A surface crowded with carboxylates is hard to bind: burying them means stripping away water, and the binder must offer something in return. This site on a bacterial L-rhamnose mutarotase poses that problem, with a glutamate-rich helix lying beside a lysine-bearing helix and short loops. The binder is a nanobody, numbered sequentially rather than by an antibody scheme. Every structure and outcome here is computed, not measured.

The target sequence is MIQKAFKMKLFEGKEEEYKKRHNEIWPDLVKELKSHGTSKYLIFYDKDTNILFSYIEMENEELWDEIAETDACKKWWAFMKDIMETNPDNSPISVELSNVFNLK

The starting nanobody is QVQLVESGGGLVQAGGSLRLSCAASGFTFSIIAMRWYRQAPGKEREWVAAIIWSSGSTYYADSVKGRFTISRDNAKNTVYLQMNSLKPEDTAVYYCNVFIKDSSGKHSRYWGQGTQVTVSA

Here is the predicted structure of the unmutated complex.
Amino acid sequence: MIQKAFKMKLFEGKEEEYKKRHNEIWPDLVKELKSHGTSKYLIFYDKDTNILFSYIEMENEELWDEIAETDACKKWWAFMKDIMETNPDNSPISVELSNVFNLK
Amino acid sequence: QVQLVESGGGLVQAGGSLRLSCAASGFTFSIIAMRWYRQAPGKEREWVAAIIWSSGSTYYADSVKGRFTISRDNAKNTVYLQMNSLKPEDTAVYYCNVFIKDSSGKHSRYWGQGTQVTVSA
């Protein structure tokens, strides 16, 4: 199982809208995540900085990368871009975080 | 190139069971994942189940979870779909899909021709 963490930036004042959209996550996106071996996906928010922190467990990086090519993912990115910082292709601007400790 | 051969479809009464098989063959390749999809008349193709080849981990669409079981025979490059407690809404053409990595490191996806499953009330 591969573990990755990222940080992203939410626009000021958008926490409740972010929560709402994810509580209403599209079934087609969930199907892509599952069919590509995504087993856990958590997102945390720091309101003082507007930083979102994601933690993801995935079976395989190649399958994870293929999600970005799906129609469901591209539509979700376009839907979300009005409330967060994004690249020109609508993907979230994100920075991968280093894992510095695992308690086993 | 990779070829997929599906089998096991047919007509069954509601509440019954069927077992689908799909064998992958062809040139040298490493299987990353195999998946089942289905397409009912007038609807879009939908994902049903997936198995990750290296780990054997399984994933299911909510509509089939608890009723369908995906499994594999690693030595035969074959995936199975055990379908129990079948309902009329499970009626569809079922397609096998494989995601592979060839000896040059190139990724490709292949589809079978499909096998019909018909569940009568």

In this first working design, the nanobody's CDR2 gathers Ile52, Ser55, Ser57 and Tyr59 around target Glu59. Its CDR3 sets Phe99, Lys101, His107 and Arg109 along the acidic helix, while its framework meets target Lys31 and Lys34. Substitutions always refer to the nanobody.

Does Ala50Gln send binding up, down or nowhere? Far down, by prediction. Ala50 in CDR2 only grazes target Ser35, and with glutamine the model finds no convincing way to dock. The longer side chain probably lacks room.

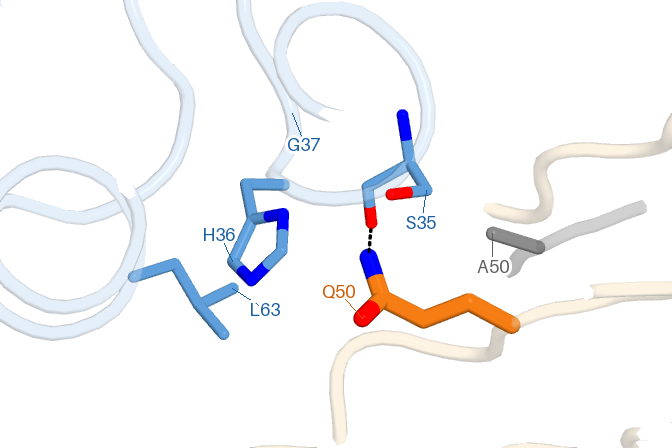
Ala50Gln, with the old side chain gray, the new one orange, and target Ser35, His36, Gly37 and Leu63 blue. Each close-up shows one of several predicted models, with close polar atoms joined by dashes; the text counts only contacts that most of the models share.

Does Ile32Phe damage the interface? Yes, predicted binding suffers badly. Ile32 in CDR1 rests against target Leu63, whereas the variant has no reliable pose. Both side chains are hydrophobic, so the ring's shape may be the trouble.

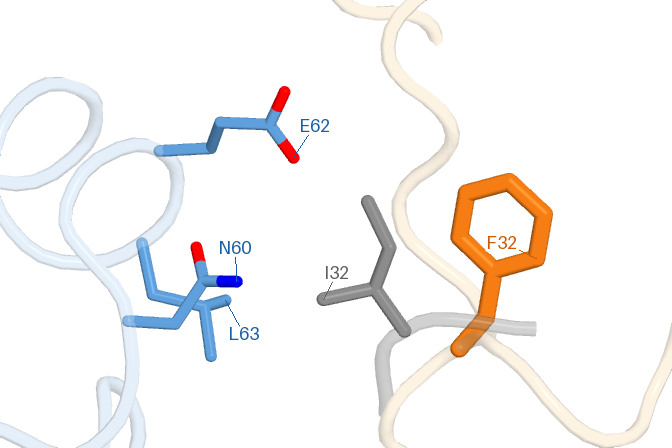
Ile32Phe beside target Asn60, Glu62 and Leu63.

Where does Arg35Gly/Ser57Ile/Phe99Leu stand relative to the working design? Far behind in modelled binding, with no trustworthy complex. It removes the hydrogen bonds from Arg35 to the target's Ser35 backbone and from Ser57 to target Glu59, and replaces the ring lying on target Leu63 and Glu66. Any of these could matter.

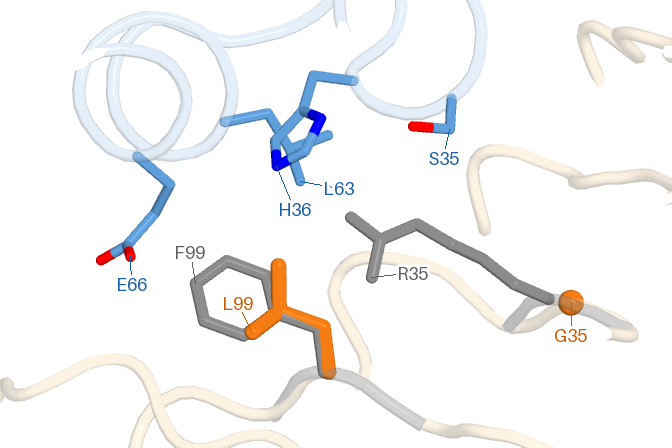
Phe99Leu and Arg35Gly with target Ser35, His36, Leu63 and Glu66.

How does Ile52Asn/Ser55Gly/Phe99Tyr change binding? It erodes predicted binding severely, leaving the pose uncertain. Beside target Glu59, a packing side chain turns polar and a hydrogen-bonding hydroxyl disappears, while a new hydroxyl arrives near target Leu63. Their effects cannot be separated.

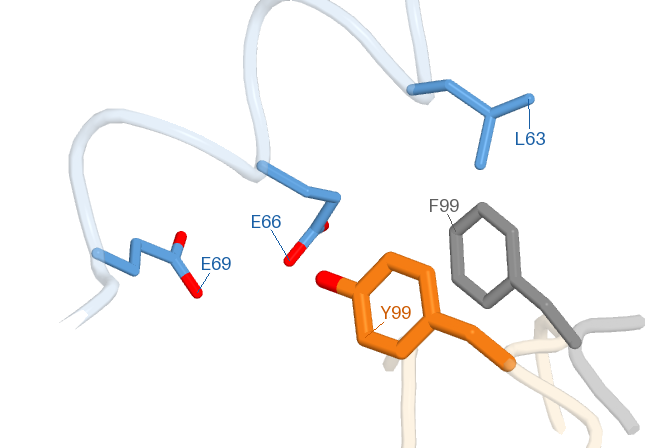
Phe99Tyr near target Leu63, Glu66 and Glu69.

If only improvements are worth making, does Ile52Leu qualify? It does not, as expected binding drops steeply. Ile52 packs against target Glu59, yet its isomer yields no dependable pose. Since only the branching differs, the fit here seems sensitive to shape.

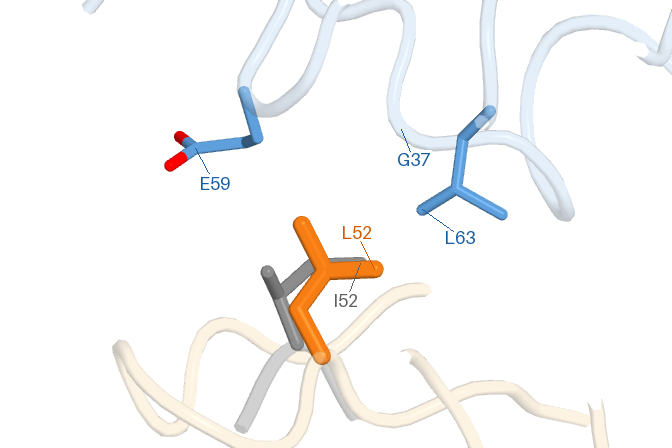
Ile52Leu among target Gly37, Glu59 and Leu63.

Does His107Arg bring stronger binding? No, the prediction roughly matches the working design, which stays. His107 hydrogen-bonds to target Glu62 and packs against it. Arginine keeps the packing but swaps that bond for a salt bridge to target Asp65, apparently an even trade.

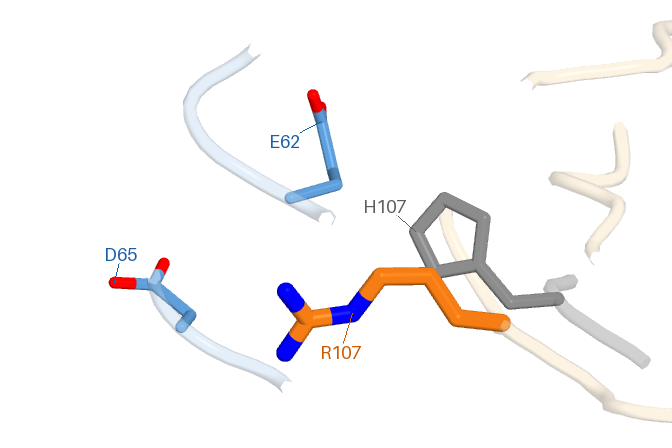
His107Arg with target Glu62 and Asp65.

Is binding up, down or flat with Ser57Asp? The prediction is sharply down, and no clear pose emerges. Serine's hydroxyl hydrogen-bonds to target Glu59. Aspartate puts a negative charge in its place, which probably repels that glutamate.

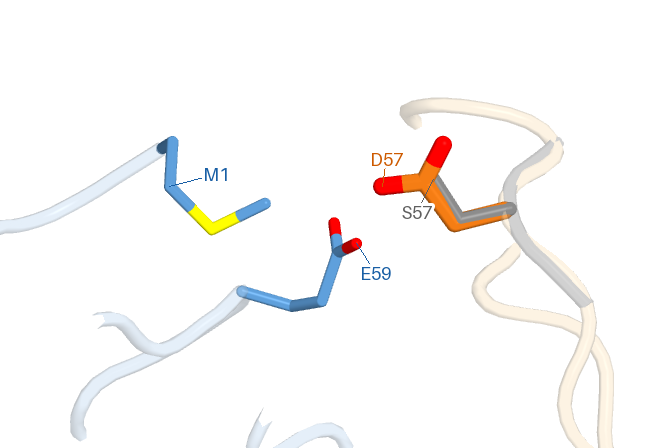
Ser57Asp with target Met1 and Glu59.

Does Ile32Val/Ile52Trp/Tyr59Gln harm the interface? Yes, modelled binding suffers greatly, and docking becomes unreliable. The side chain on target Leu63 shrinks, the one on target Glu59 swells, and the ring covering target Lys34, Gly37, Ser39 and Glu59 is gone. No single substitution can be blamed.

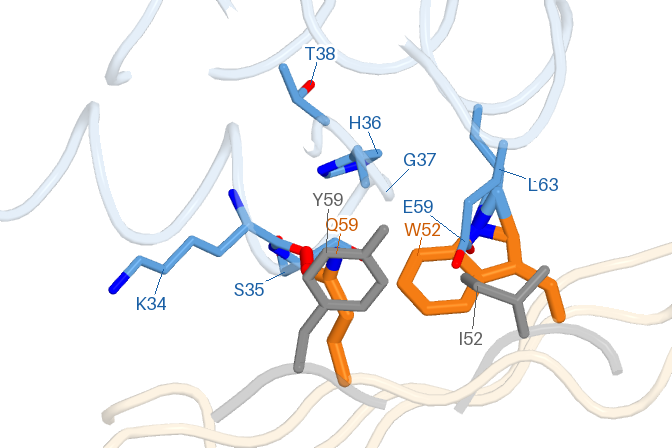
Tyr59Gln and Ile52Trp with target Lys34 through Thr38, Glu59 and Leu63.

Where does Ser55Gly/Tyr59Asp/Arg109Ala place against the working design? Far behind by prediction, without a credible pose. It gives up hydrogen bonds to target Glu59 and the salt bridge from Arg109 to target Glu66. Added negative charge on an acidic site may compound those losses.

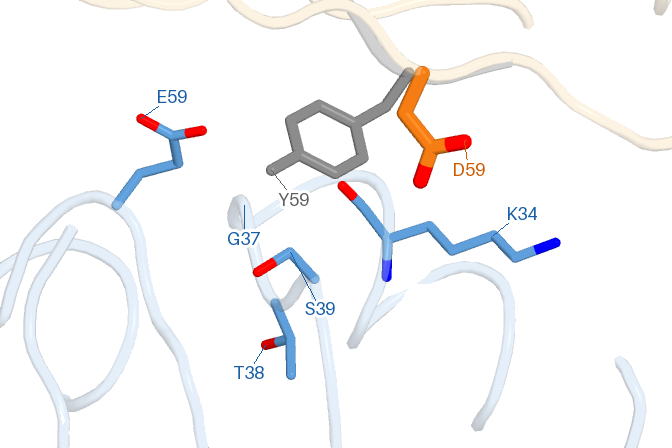
Tyr59Asp near target Lys34, Gly37, Thr38, Ser39 and Glu59.

What does Tyr59Met do to binding? It boosts predicted binding greatly, and this becomes the working design. Methionine keeps the packing on target Gly37 and Glu59 but drops tyrosine's hydrogen bond and its contacts with target Lys34 and Ser39. Nanobody Ile32 moves from target Leu63 to Glu62, while nanobody Arg35 and Glu46 lose their bonds to target Ser35 and Lys31, respectively. These losses hardly explain a gain, though a hydrophobic side chain without the hydroxyl may seat more comfortably.

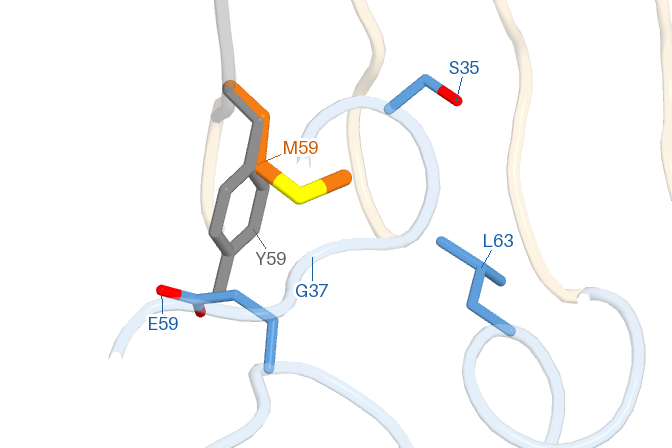
Tyr59Met with target Ser35, Gly37, Glu59 and Leu63.

Does Ile52Tyr earn a place as an improvement? No, expected binding goes down. Ile52 now packs against target Glu59, Asn60 and Leu63. Tyrosine reaches over to hydrogen-bond with the target backbone at Lys34, Ser35 and Gly37, but the pose shifts. Nanobody Met59 leaves target Glu59, and nanobody Arg35 loses a salt bridge to target Glu66. The new bonds apparently do not repay the disturbance.

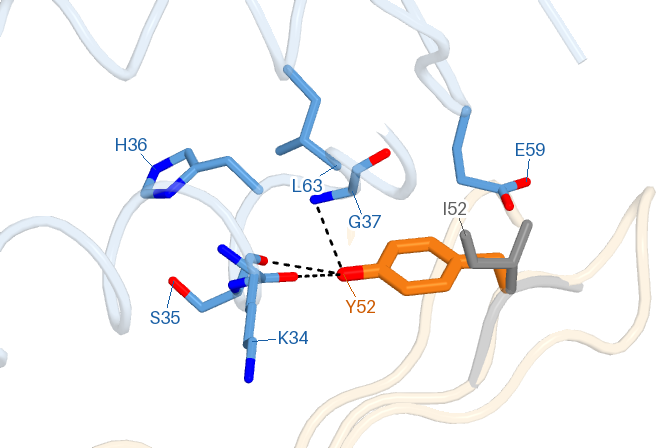
Ile52Tyr with target Lys34 through Gly37, Glu59 and Leu63.

Does His107Tyr strengthen binding? No, computed binding weakens markedly. The side chain abandons target Glu62, hydrogen bond included, to lie on target Glu66 and Glu69, and nanobody Arg109 loses a salt bridge to Glu69. In these surroundings the ring seems to displace useful polar contacts.

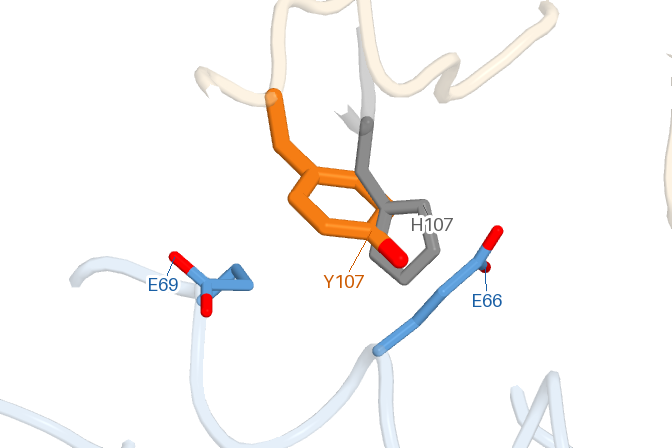
His107Tyr beside target Glu66 and Glu69.

Which way does Met59Phe/Phe99Ile/His107Tyr move binding? Up, by prediction, and all three substitutions pass into the working design. Phe59 extends methionine's packing to target His36 and Leu63, while Ile99 touches the helix only lightly where phenylalanine packed. Tyr107 now hydrogen-bonds to the backbone of target Glu62 and lies along Glu62, Asp65 and Glu66. Nanobody Ile32 and Ala33 close on target Leu63, and Arg35 regains the target's Ser35 backbone, although several salt bridges go. Perhaps the smaller residue 99 lets the tyrosine settle differently, but the credit belongs to the combination.

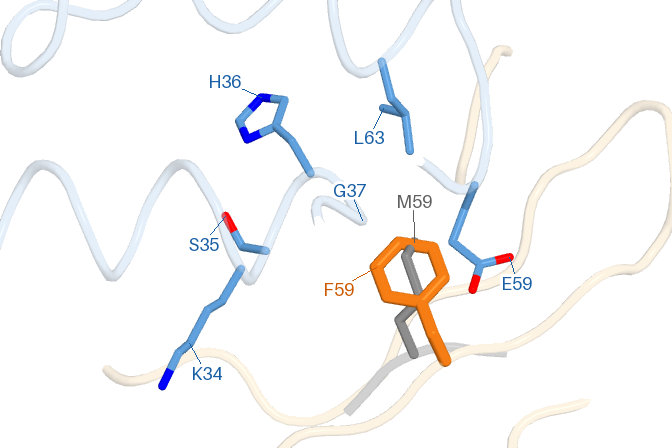
Met59Phe with target Lys34 through Gly37, Glu59 and Leu63.

Does Phe59Pro hurt the interface? Yes, predicted binding suffers heavily. The ring's packing across target His36, Gly37, Glu59 and Leu63 gives way to a faint touch on target Lys34. The pose shifts, and nanobody Arg35 loses its backbone hydrogen bond. Proline is probably too short to fill the space and may distort its own strand.

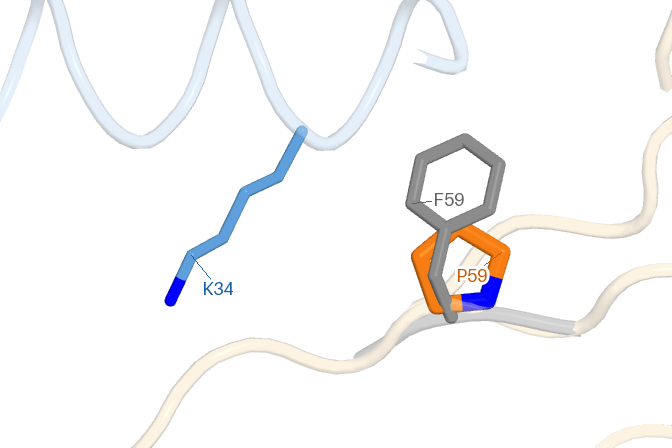
Phe59Pro and target Lys34.

Where does Ala50Gly stand against the working design? Ahead in modelled binding, so it is carried forward. Neither residue makes lasting contact with the target, but nanobody Ile52 gains packing on target Glu59. The effect looks indirect: removing a methyl group may let CDR2 settle, consistent with glutamine's poor showing here.

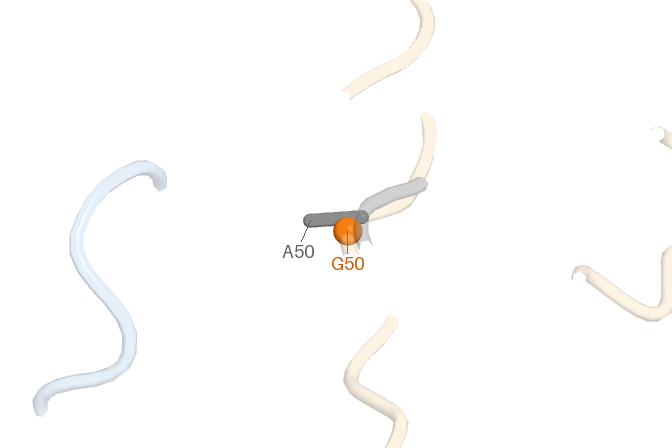
Ala50Gly, with no target residue close enough to draw.

How does Arg35Pro affect binding? It erodes predicted binding drastically, and no firm pose remains. Proline cannot supply arginine's hydrogen bond to the target's Ser35 backbone. Since an earlier design did well without that bond, lost charge or a strained strand may also contribute.

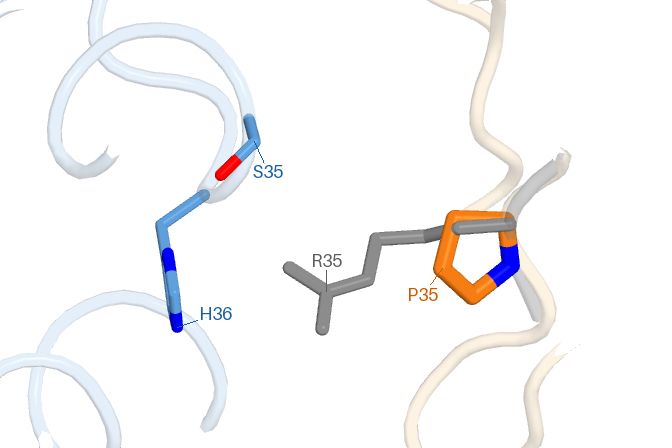
Arg35Pro near target Ser35 and His36.

Does Ile32Glu/Arg35Gln/Tyr107Asp qualify as an improvement? No, expected binding plunges and the pose is unresolved. Carboxylates replace the side chains packed on target Glu62, Leu63, Asp65 and Glu66, and the arginine bonded to target Ser35 turns neutral. Repulsion from the acidic helix is a plausible shared cause.

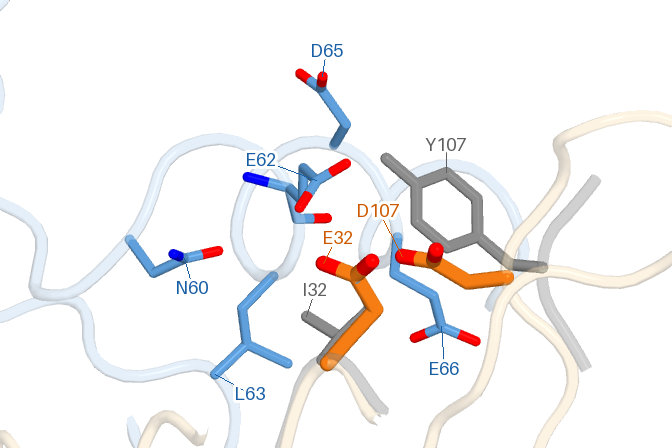
Tyr107Asp and Ile32Glu with target Asn60, Glu62, Leu63, Asp65 and Glu66.

Does Ser30Asp/Gly50Ala/Tyr107Arg give stronger binding? No, predicted binding weakens. Residues 30 and 50 make no sustained target contact before or after. Arg107 still packs on target Asp65 and Glu66 and gains a salt bridge to Glu69, but loses tyrosine's hold on Glu62. Undoing the helpful glycine could account for the decline, so arginine is not necessarily at fault.

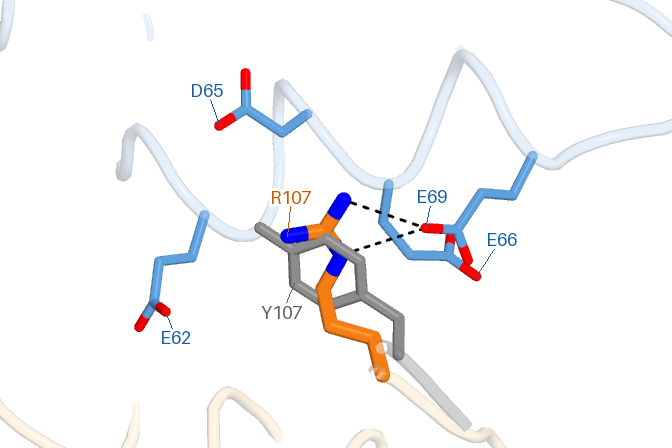
Tyr107Arg along target Glu62, Asp65, Glu66 and Glu69.

The best design overall carries Ala50Gly/Tyr59Phe/Phe99Ile/His107Tyr. It is predicted to bind far better than the starting nanobody, with a confidently modelled interface.

Its sequence is QVQLVESGGGLVQAGGSLRLSCAASGFTFSIIAMRWYRQAPGKEREWVAGIIWSSGSTFYADSVKGRFTISRDNAKNTVYLQMNSLKPEDTAVYYCNVIIKDSSGKYSRYWGQGTQVTVSA

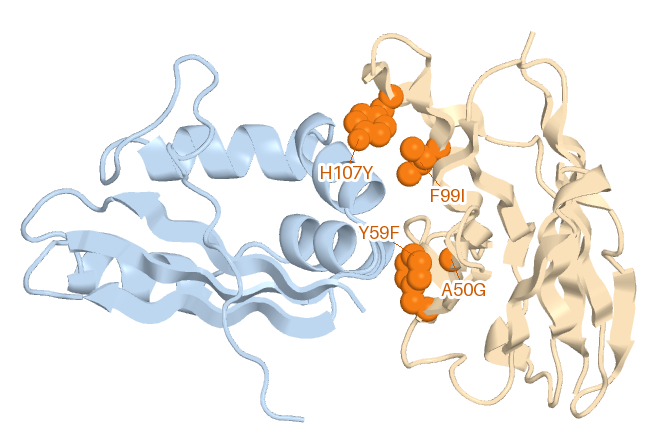
The whole final complex, with the target pale blue, the nanobody pale orange, and side chains that differ from the start as orange spheres.

For all the target's charge, the predictions favor closely fitted hydrophobic packing at the center. Nanobody position 59 does best with methionine or, in combination, phenylalanine over target Gly37 and Glu59. Isoleucine suits position 32, against target Glu62 and Leu63, and position 52, against target Glu59 and Asn60. Position 50 should be as small as possible.

Around that center, the favored design keeps nanobody Arg35 on the target's Ser35 backbone and pairs its Lys101 and Arg109 with target Glu62 and Glu66. Its framework Trp47 covers target Lys34 and Ser35, and its Glu44 meets target Lys31, though these were never varied. Tyr107 along the acidic helix is favored only in the company of Phe59 and Ile99.

The predictions argue against bulk at nanobody positions 32, 50 and 52, proline at 35 or 59, and new carboxylates facing the target's glutamates. Nor do they reward an extra hydrogen bond or salt bridge that comes at the cost of the existing fit.